Researcher: A lone tryptophan stands among the alanines of a helix at this site, on a bacterial anti-sigma factor.

The target sequence is MIATADAPTAHPIDALAQAWVPLRPGLSFRPLHFAEDGYDLQLRVEPGTVIPRHRHSGEVHAYTLSGSREIIETGEIIGPGVFVHEPAGNVDSWRTVGDEPCVIHISLTGDIDYLDERGQVIGTTNSASARAAYLAWCAAQGVAPHPALA

The starting binder, an 86-residue miniprotein, is QEEKEEIKELIQAVREYFYNFFFPYEEEDEEVREEFAEILEEAANSKISLEDFREFLREVMELAQEKKLTLREFIELLREFIEESQ

Modelled complex:
Amino acid sequence: MIATADAPTAHPIDALAQAWVPLRPGLSFRPLHFAEDGYDLQLRVEPGTVIPRHRHSGEVHAYTLSGSREIIETGEIIGPGVFVHEPAGNVDSWRTVGDEPCVIHISLTGDIDYLDERGQVIGTTNSASARAAYLAWCAAQGVAPHPALA
Amino acid sequence: QEEKEEIKELIQAVREYFYNFFFPYEEEDEEVREEFAEILEEAANSKISLEDFREFLREVMELAQEKKLTLREFIELLREFIEESQ
């Protein structure tokens, strides 16, 4: 028998089994995949919570699982079953509307830069910072991170 | 030894987590950011148990879910924790 090199394998993760990691009041996520070139997660945003103006340096693919959100700049309402492609460089802000949390499956590359009213970057998040939040949360809960995400 | 390494790794994750997610930064200045770096270094060099530190973090993160926790508030909570751990 020839010993094989480690081959890439699929890493299924049951999103429903992942805990919601809190980031701020009304905002939490549960991770599905972390890599240097991108990450995958589900975001939970409680009714009335605002996601302030931000720019994505990479691509975003978002699919709304439940609830609804309003893109503040345009007034567009995005509800369940709606897929959104945000090209690199996209800037928007949004808020959860209605009485239910907005839950979104999101694949991202690059950074998220949060902007002040003059367009200056006041904070940045990315795959590494999301992973750090997940690991800190797991440690605080006394649980091991999912093996595929460690 | 191994517990110490785990505490250092956890402190690094905490630094990244709070630095990147406890906004708005507009309430913070360079002095507060320097204090944050200093208190984390103090924690890494202090006599604290991994189990107690995990419990502290769990309590702080539960508080953060109930209110907007500022970096100044986190620093004060961590300082109190370090003092109580001596």

Modeller: That is the target's Trp137, and the site extends onto nearby strands and loops. Every structure and binding effect here is a computational prediction, with no experimental measurement behind it. Each mutant is compared with the parent, the best design so far.

Researcher: In the binder's first helix, Leu10 rests against target Ala139 and Val14 grazes Ala136. Would you expect L10I with V14F to destabilise the complex?

Modeller: Yes, it is likely destabilised, and the mutant has no reliable placement on the target. Isoleucine branches nearer the backbone and phenylalanine adds bulk, so either could disturb the fit. The parent stays.

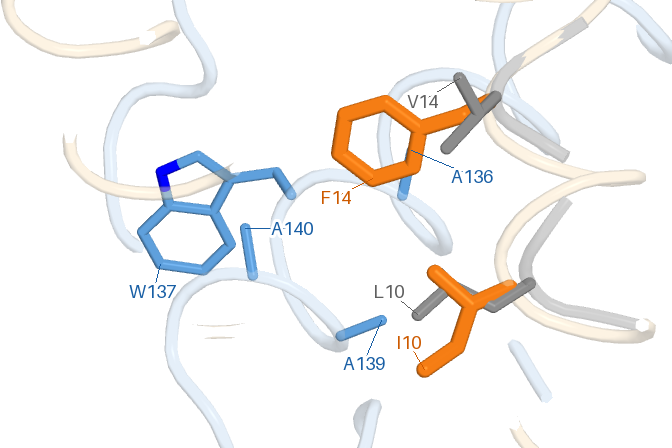
L10I and V14F near target Ala136, Trp137, Ala139 and Ala140, with old side chains gray, new ones orange and target residues blue. The close-ups each come from a single predicted structure, whose polar contacts are dashed; the discussion ignores those that don't recur across predictions.

Researcher: Binder Lys68, in a loop, has no lasting contact with the target. What does K68L do to affinity?

Modeller: Nothing meaningful; predicted affinity holds steady. Leucine reaches target Pro25, while binder Arg54 loses Ala139, so the changes may offset each other. The parent keeps its lysine.

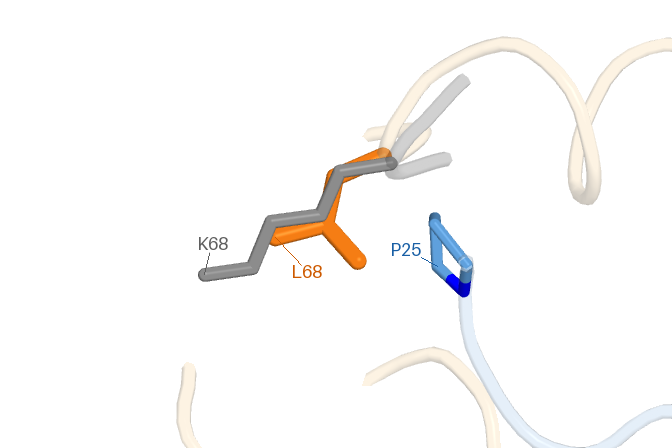
K68L beside target Pro25.

Researcher: Back to binder Leu10, against target Ala139. What does L10Q alone do to affinity?

Modeller: It is predicted to reduce it, leaving the binding position uncertain. An alanine methyl offers glutamine's amide no hydrogen bond, so leucine probably suits it better. Leu10 stays.

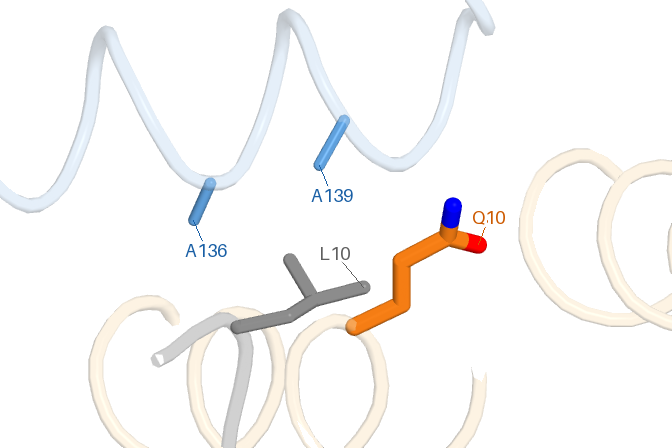
L10Q with target Ala136 and Ala139.

Researcher: Binder Val14 only brushes target Ala136. Would V14A destabilise the complex?

Modeller: No, it is likely stabilised, and this mutant becomes the parent. Alanine brushes Ala136 just as lightly, so the contacts don't explain the gain. Its stronger preference for helices may help.

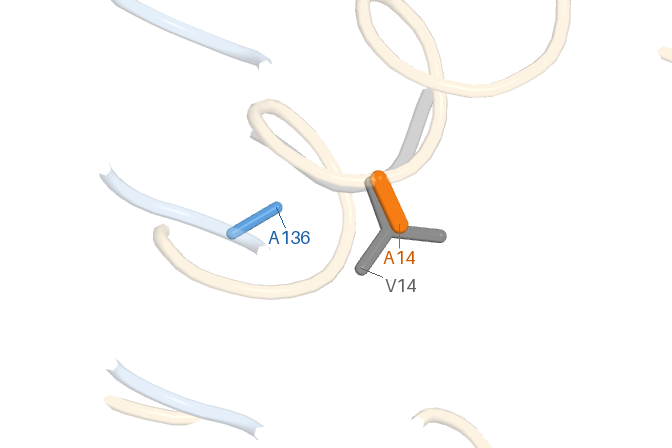
V14A beside target Ala136.

Researcher: Met61, in the binder's third helix, lies across target Ala136, Trp137 and Ala140. What does M61I do to affinity?

Modeller: It raises predicted affinity greatly and is carried forward. Isoleucine keeps only Trp137, which binder Tyr17 now reaches too. A shorter, less flexible side chain may let both helices settle around the tryptophan.

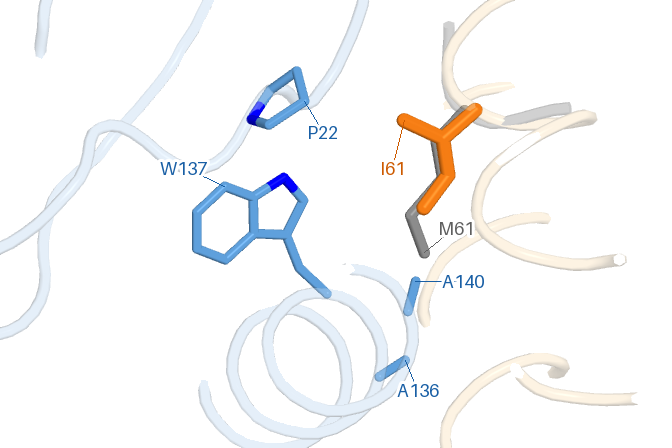
M61I with target Pro22, Ala136, Trp137 and Ala140.

Researcher: Binder Tyr17 now touches target Val21, Pro22, Ala133, Ala136 and Trp137, and hydrogen-bonds to the Pro22 backbone. Leu10 still meets Ala139. Where do L10N and Y17F together leave affinity?

Modeller: Far lower, by prediction, with no dependable bound arrangement. Phenylalanine lacks the hydroxyl for that bond, and asparagine puts a polar group beside a methyl. Either could be responsible, and neither is kept.

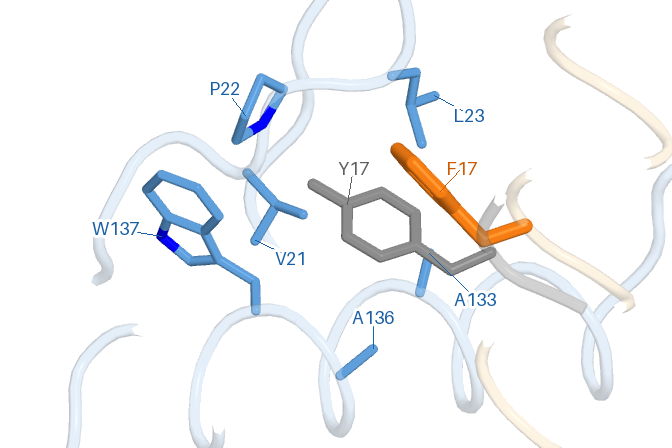
Y17F among target Val21, Pro22, Leu23, Ala133, Ala136 and Trp137.

Researcher: Would you expect L10F, again replacing the binder leucine against target Ala139, to destabilise the complex?

Modeller: Yes, probably severely; the mutant finds no convincing position. Phenylalanine is hydrophobic too, so together with the glutamine result this suggests that leucine's shape matters as well as its nonpolar character. The parent is unchanged.

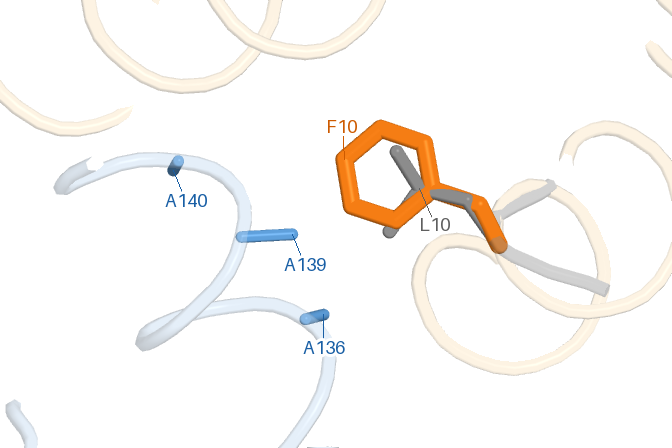
L10F, overlaid on the parent's pose, with target Ala136, Ala139 and Ala140.

Researcher: In the binder's first helix, Ala14 skims target Ala136 and Phe22 contacts Leu23. What do A14P and F22Y do to affinity?

Modeller: The pair is predicted to lower it sharply and is dropped. No trustworthy complex emerges. Proline tends to break helices, and tyrosine's hydroxyl may lack room or a partner, but their effects can't be separated.

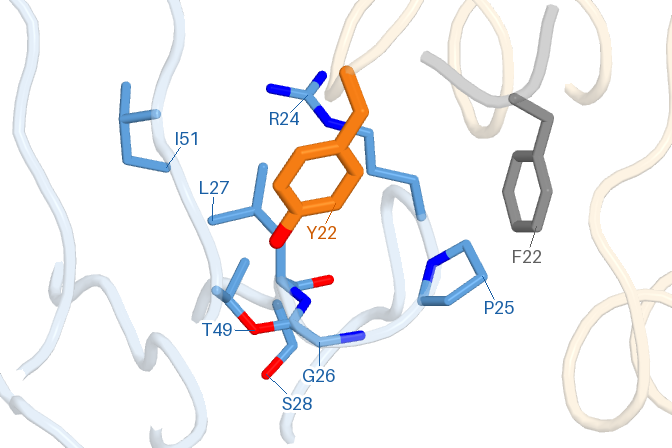
F22Y, overlaid on the parent's pose, near target Arg24, Pro25, Leu27 and Ile51.

Researcher: Binder Phe21 spans target Leu23, Thr125, Ser129, Ala130 and Ala133. How does F21L affect affinity?

Modeller: Predicted affinity falls steeply, and how the mutant would sit is unclear. Leucine is hydrophobic, but probably cannot fill the space between the target's strands and helix as a broad ring does. Phe21 remains.

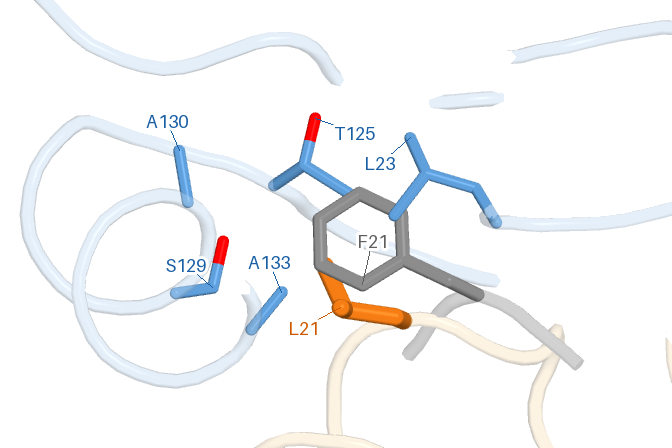
F21L with target Leu23, Thr125, Ser129, Ala130 and Ala133.

Researcher: Binder Tyr17 bridges the target's Pro22 backbone and the helix around Trp137. Would Y17I destabilise the complex?

Modeller: Yes, it is likely much less stable, with no well-defined docking. Isoleucine has neither ring nor hydroxyl, so it presumably cannot make that bridge, though which loss matters more is unresolved. The tyrosine stays.

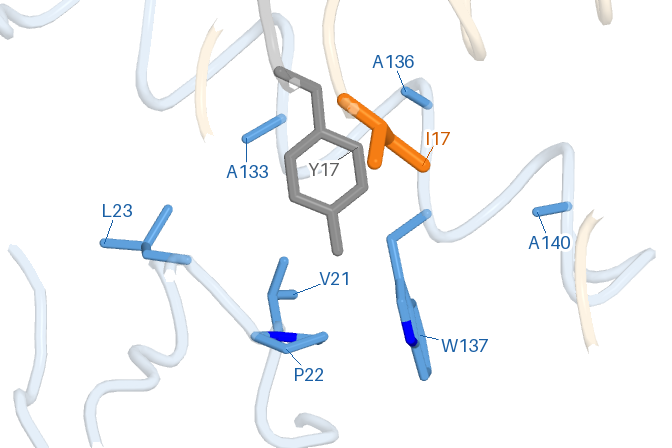
Y17I near target Val21, Pro22, Leu23, Ala133, Ala136 and Trp137.

Researcher: Tyr25, in the loop after the binder's first helix, leans on target Ile122. What does Y25F do to affinity?

Modeller: It raises predicted affinity, giving a new parent. Phenylalanine keeps Ile122 and adds Tyr114, while binder Phe21 gains a backbone-to-backbone hydrogen bond with target Arg24. Without a hydroxyl to satisfy, the ring may nestle more easily into this hydrophobic patch.

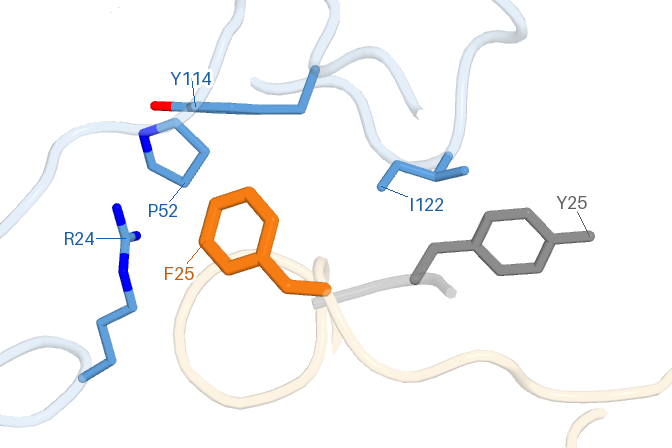
Y25F, with the parent overlaid on the mutant's pose, near target Arg24, Pro52, Tyr114 and Ile122.

Researcher: Binder Phe21 has that backbone bond plus its contacts between target Leu23 and Ala133, and Gln65 in the third helix touches Pro22. What happens to affinity with F21Q and Q65F?

Modeller: It is predicted to drop a long way, without a credible binding mode. Losing the ring at 21 is a plausible cause, given the leucine result, but new bulk at 65 could also contribute. Both are discarded.

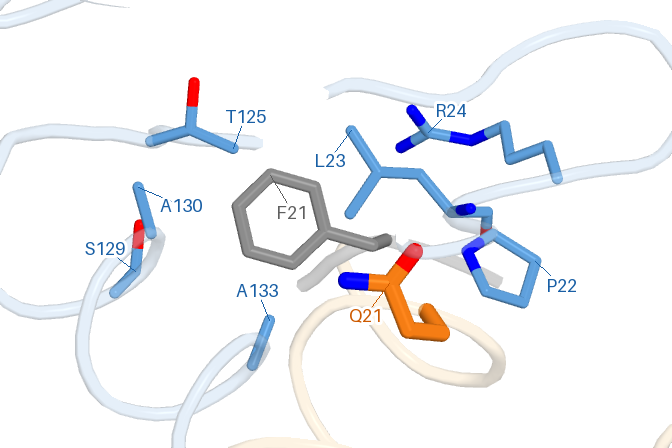
F21Q amid target Leu23, Arg24, Thr125, Ser129, Ala130 and Ala133.

Researcher: Now pair F21Q, removing that same ring, with R54K, where the binder's third helix meets target Ala139. Would that destabilise the complex?

Modeller: Yes, likely by a wide margin, so the parent stands. Lysine keeps Ala139. Glutamine touches Leu23 and hydrogen-bonds to its backbone, but loses the phenylalanine's other partners. Binder Leu57 gains Ala140, while Tyr17 loses Val21 and Trp137, and Phe25 loses Tyr114. This points toward the missing ring, though neither mutation is isolated.

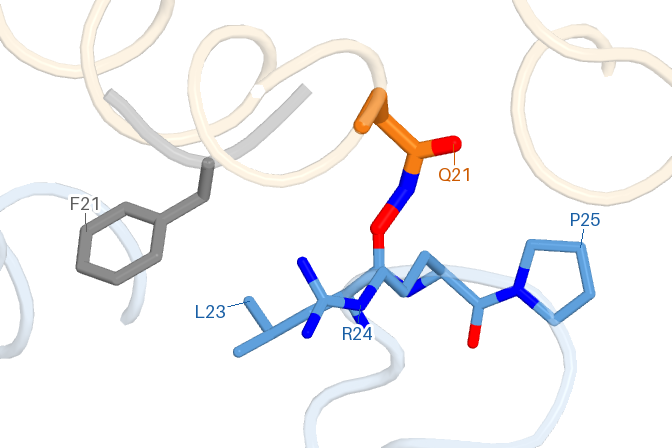
F21Q, with the parent overlaid on the mutant's pose, beside target Leu23, Arg24 and Pro25.

Researcher: Binder Ala13 sits against target Ala136, and loop residue Pro24 makes no steady contact. What do A13N and P24I do to affinity?

Modeller: Together they raise predicted affinity, and both join the parent. Asparagine touches Ala132, Leu135 and Ala136, and isoleucine reaches Tyr114 and Gly123. Binder Leu10 gains Ala136, and Phe22 gains Pro22 and a backbone bond with Leu23. Tyr17 gives up Val21, and Phe21 its bond with Arg24. Wider coverage may explain the gain, but neither mutation can be credited alone.

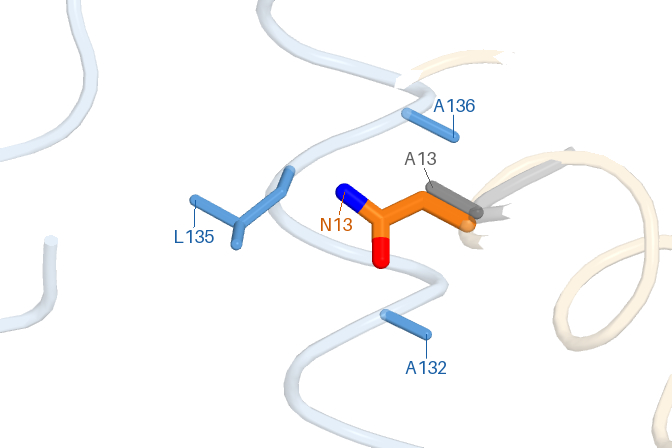
A13N with target Ala132, Leu135 and Ala136.

Researcher: Binder Gln65 still touches target Pro22. What does Q65F by itself do to affinity?

Modeller: It is expected to reduce it substantially and is not kept. The ring contacts Pro22 and Arg24, and binder Leu57 gains Ala140. However, Leu10 loses Ala136, Phe22 loses Pro22 and Lys67 loses Pro25. The added bulk may shift the binder, costing more than it brings.

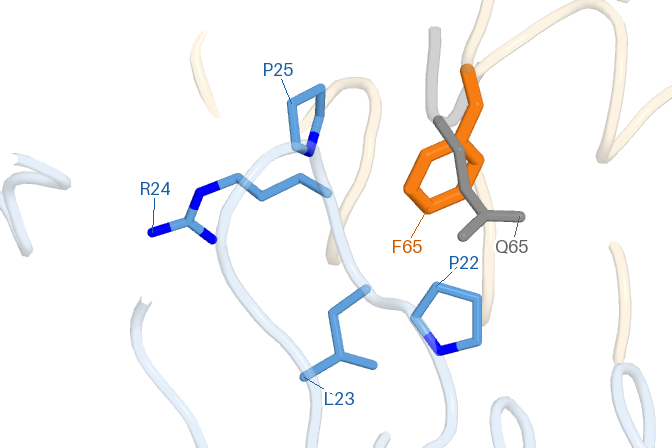
Q65F beside target Pro22, Leu23, Arg24 and Pro25.

Researcher: Ala64, in the binder's third helix, is only in glancing contact with target Pro25. Would you expect A64V to destabilise the complex?

Modeller: Yes, it is likely destabilised considerably, so alanine stays. Valine is just as marginal against Pro25, but other contacts move. Binder Phe21 trades Leu23 for Arg24, Leu10 and Tyr17 both lose Ala136, Phe25 gains Leu27, and Arg33 hydrogen-bonds to the Ile122 backbone. The branched side chain may disturb the binder's own packing and so reshape its binding face.

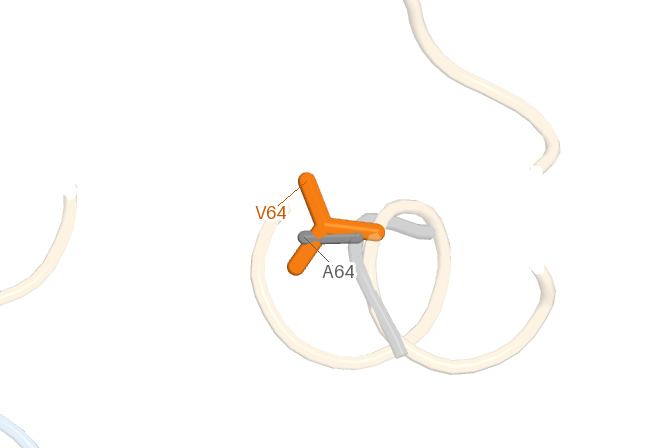
A64V, with no target residue close enough to be drawn.

Researcher: Which design is best overall?

Modeller: The one carrying A13N, V14A, P24I, Y25F and M61I. It is predicted to bind far better than the starting design, with a confidently modelled interface.

Its sequence is QEEKEEIKELIQNAREYFYNFFFIFEEEDEEVREEFAEILEEAANSKISLEDFREFLREVIELAQEKKLTLREFIELLREFIEESQ

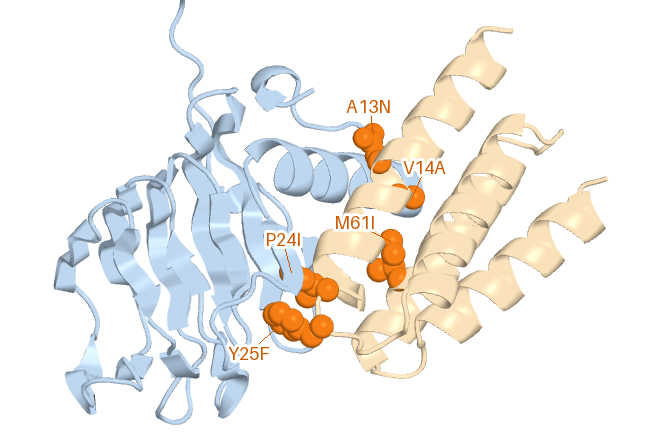
The final complex, with the target pale blue, the binder pale orange and side chains that differ from the start as orange spheres.

Researcher: What does this target want from a binder?

Modeller: The predictions favor a mostly hydrophobic face covering the target's alanine-rich helix and neighbouring strands. Binder Tyr17 and Phe21 appear to carry the centre. Tyrosine reaches Trp137 while hydrogen-bonding to the Pro22 backbone, and phenylalanine bridges Leu23 and the helix near Ala133. Beside them, Phe22 makes a backbone bond with Leu23.

Along the target helix, they favor leucine at binder position 10 against Ala136 and Ala139, and compact isoleucine at 61 against Trp137. By target Tyr114 and Ile122, they favor phenylalanine over tyrosine at 25. Isoleucine at 24 and asparagine at 13 extend the contact, but are supported only as a pair. Positions 14 and 64 hardly meet the target, yet both do best with alanine.

The predictions argue against removing the rings at 17 or 21, putting polar or aromatic side chains at 10, and adding bulk at 64 or 65. An extra contact, as with Leu68 or Phe65, need not improve predicted binding when others are lost along the way.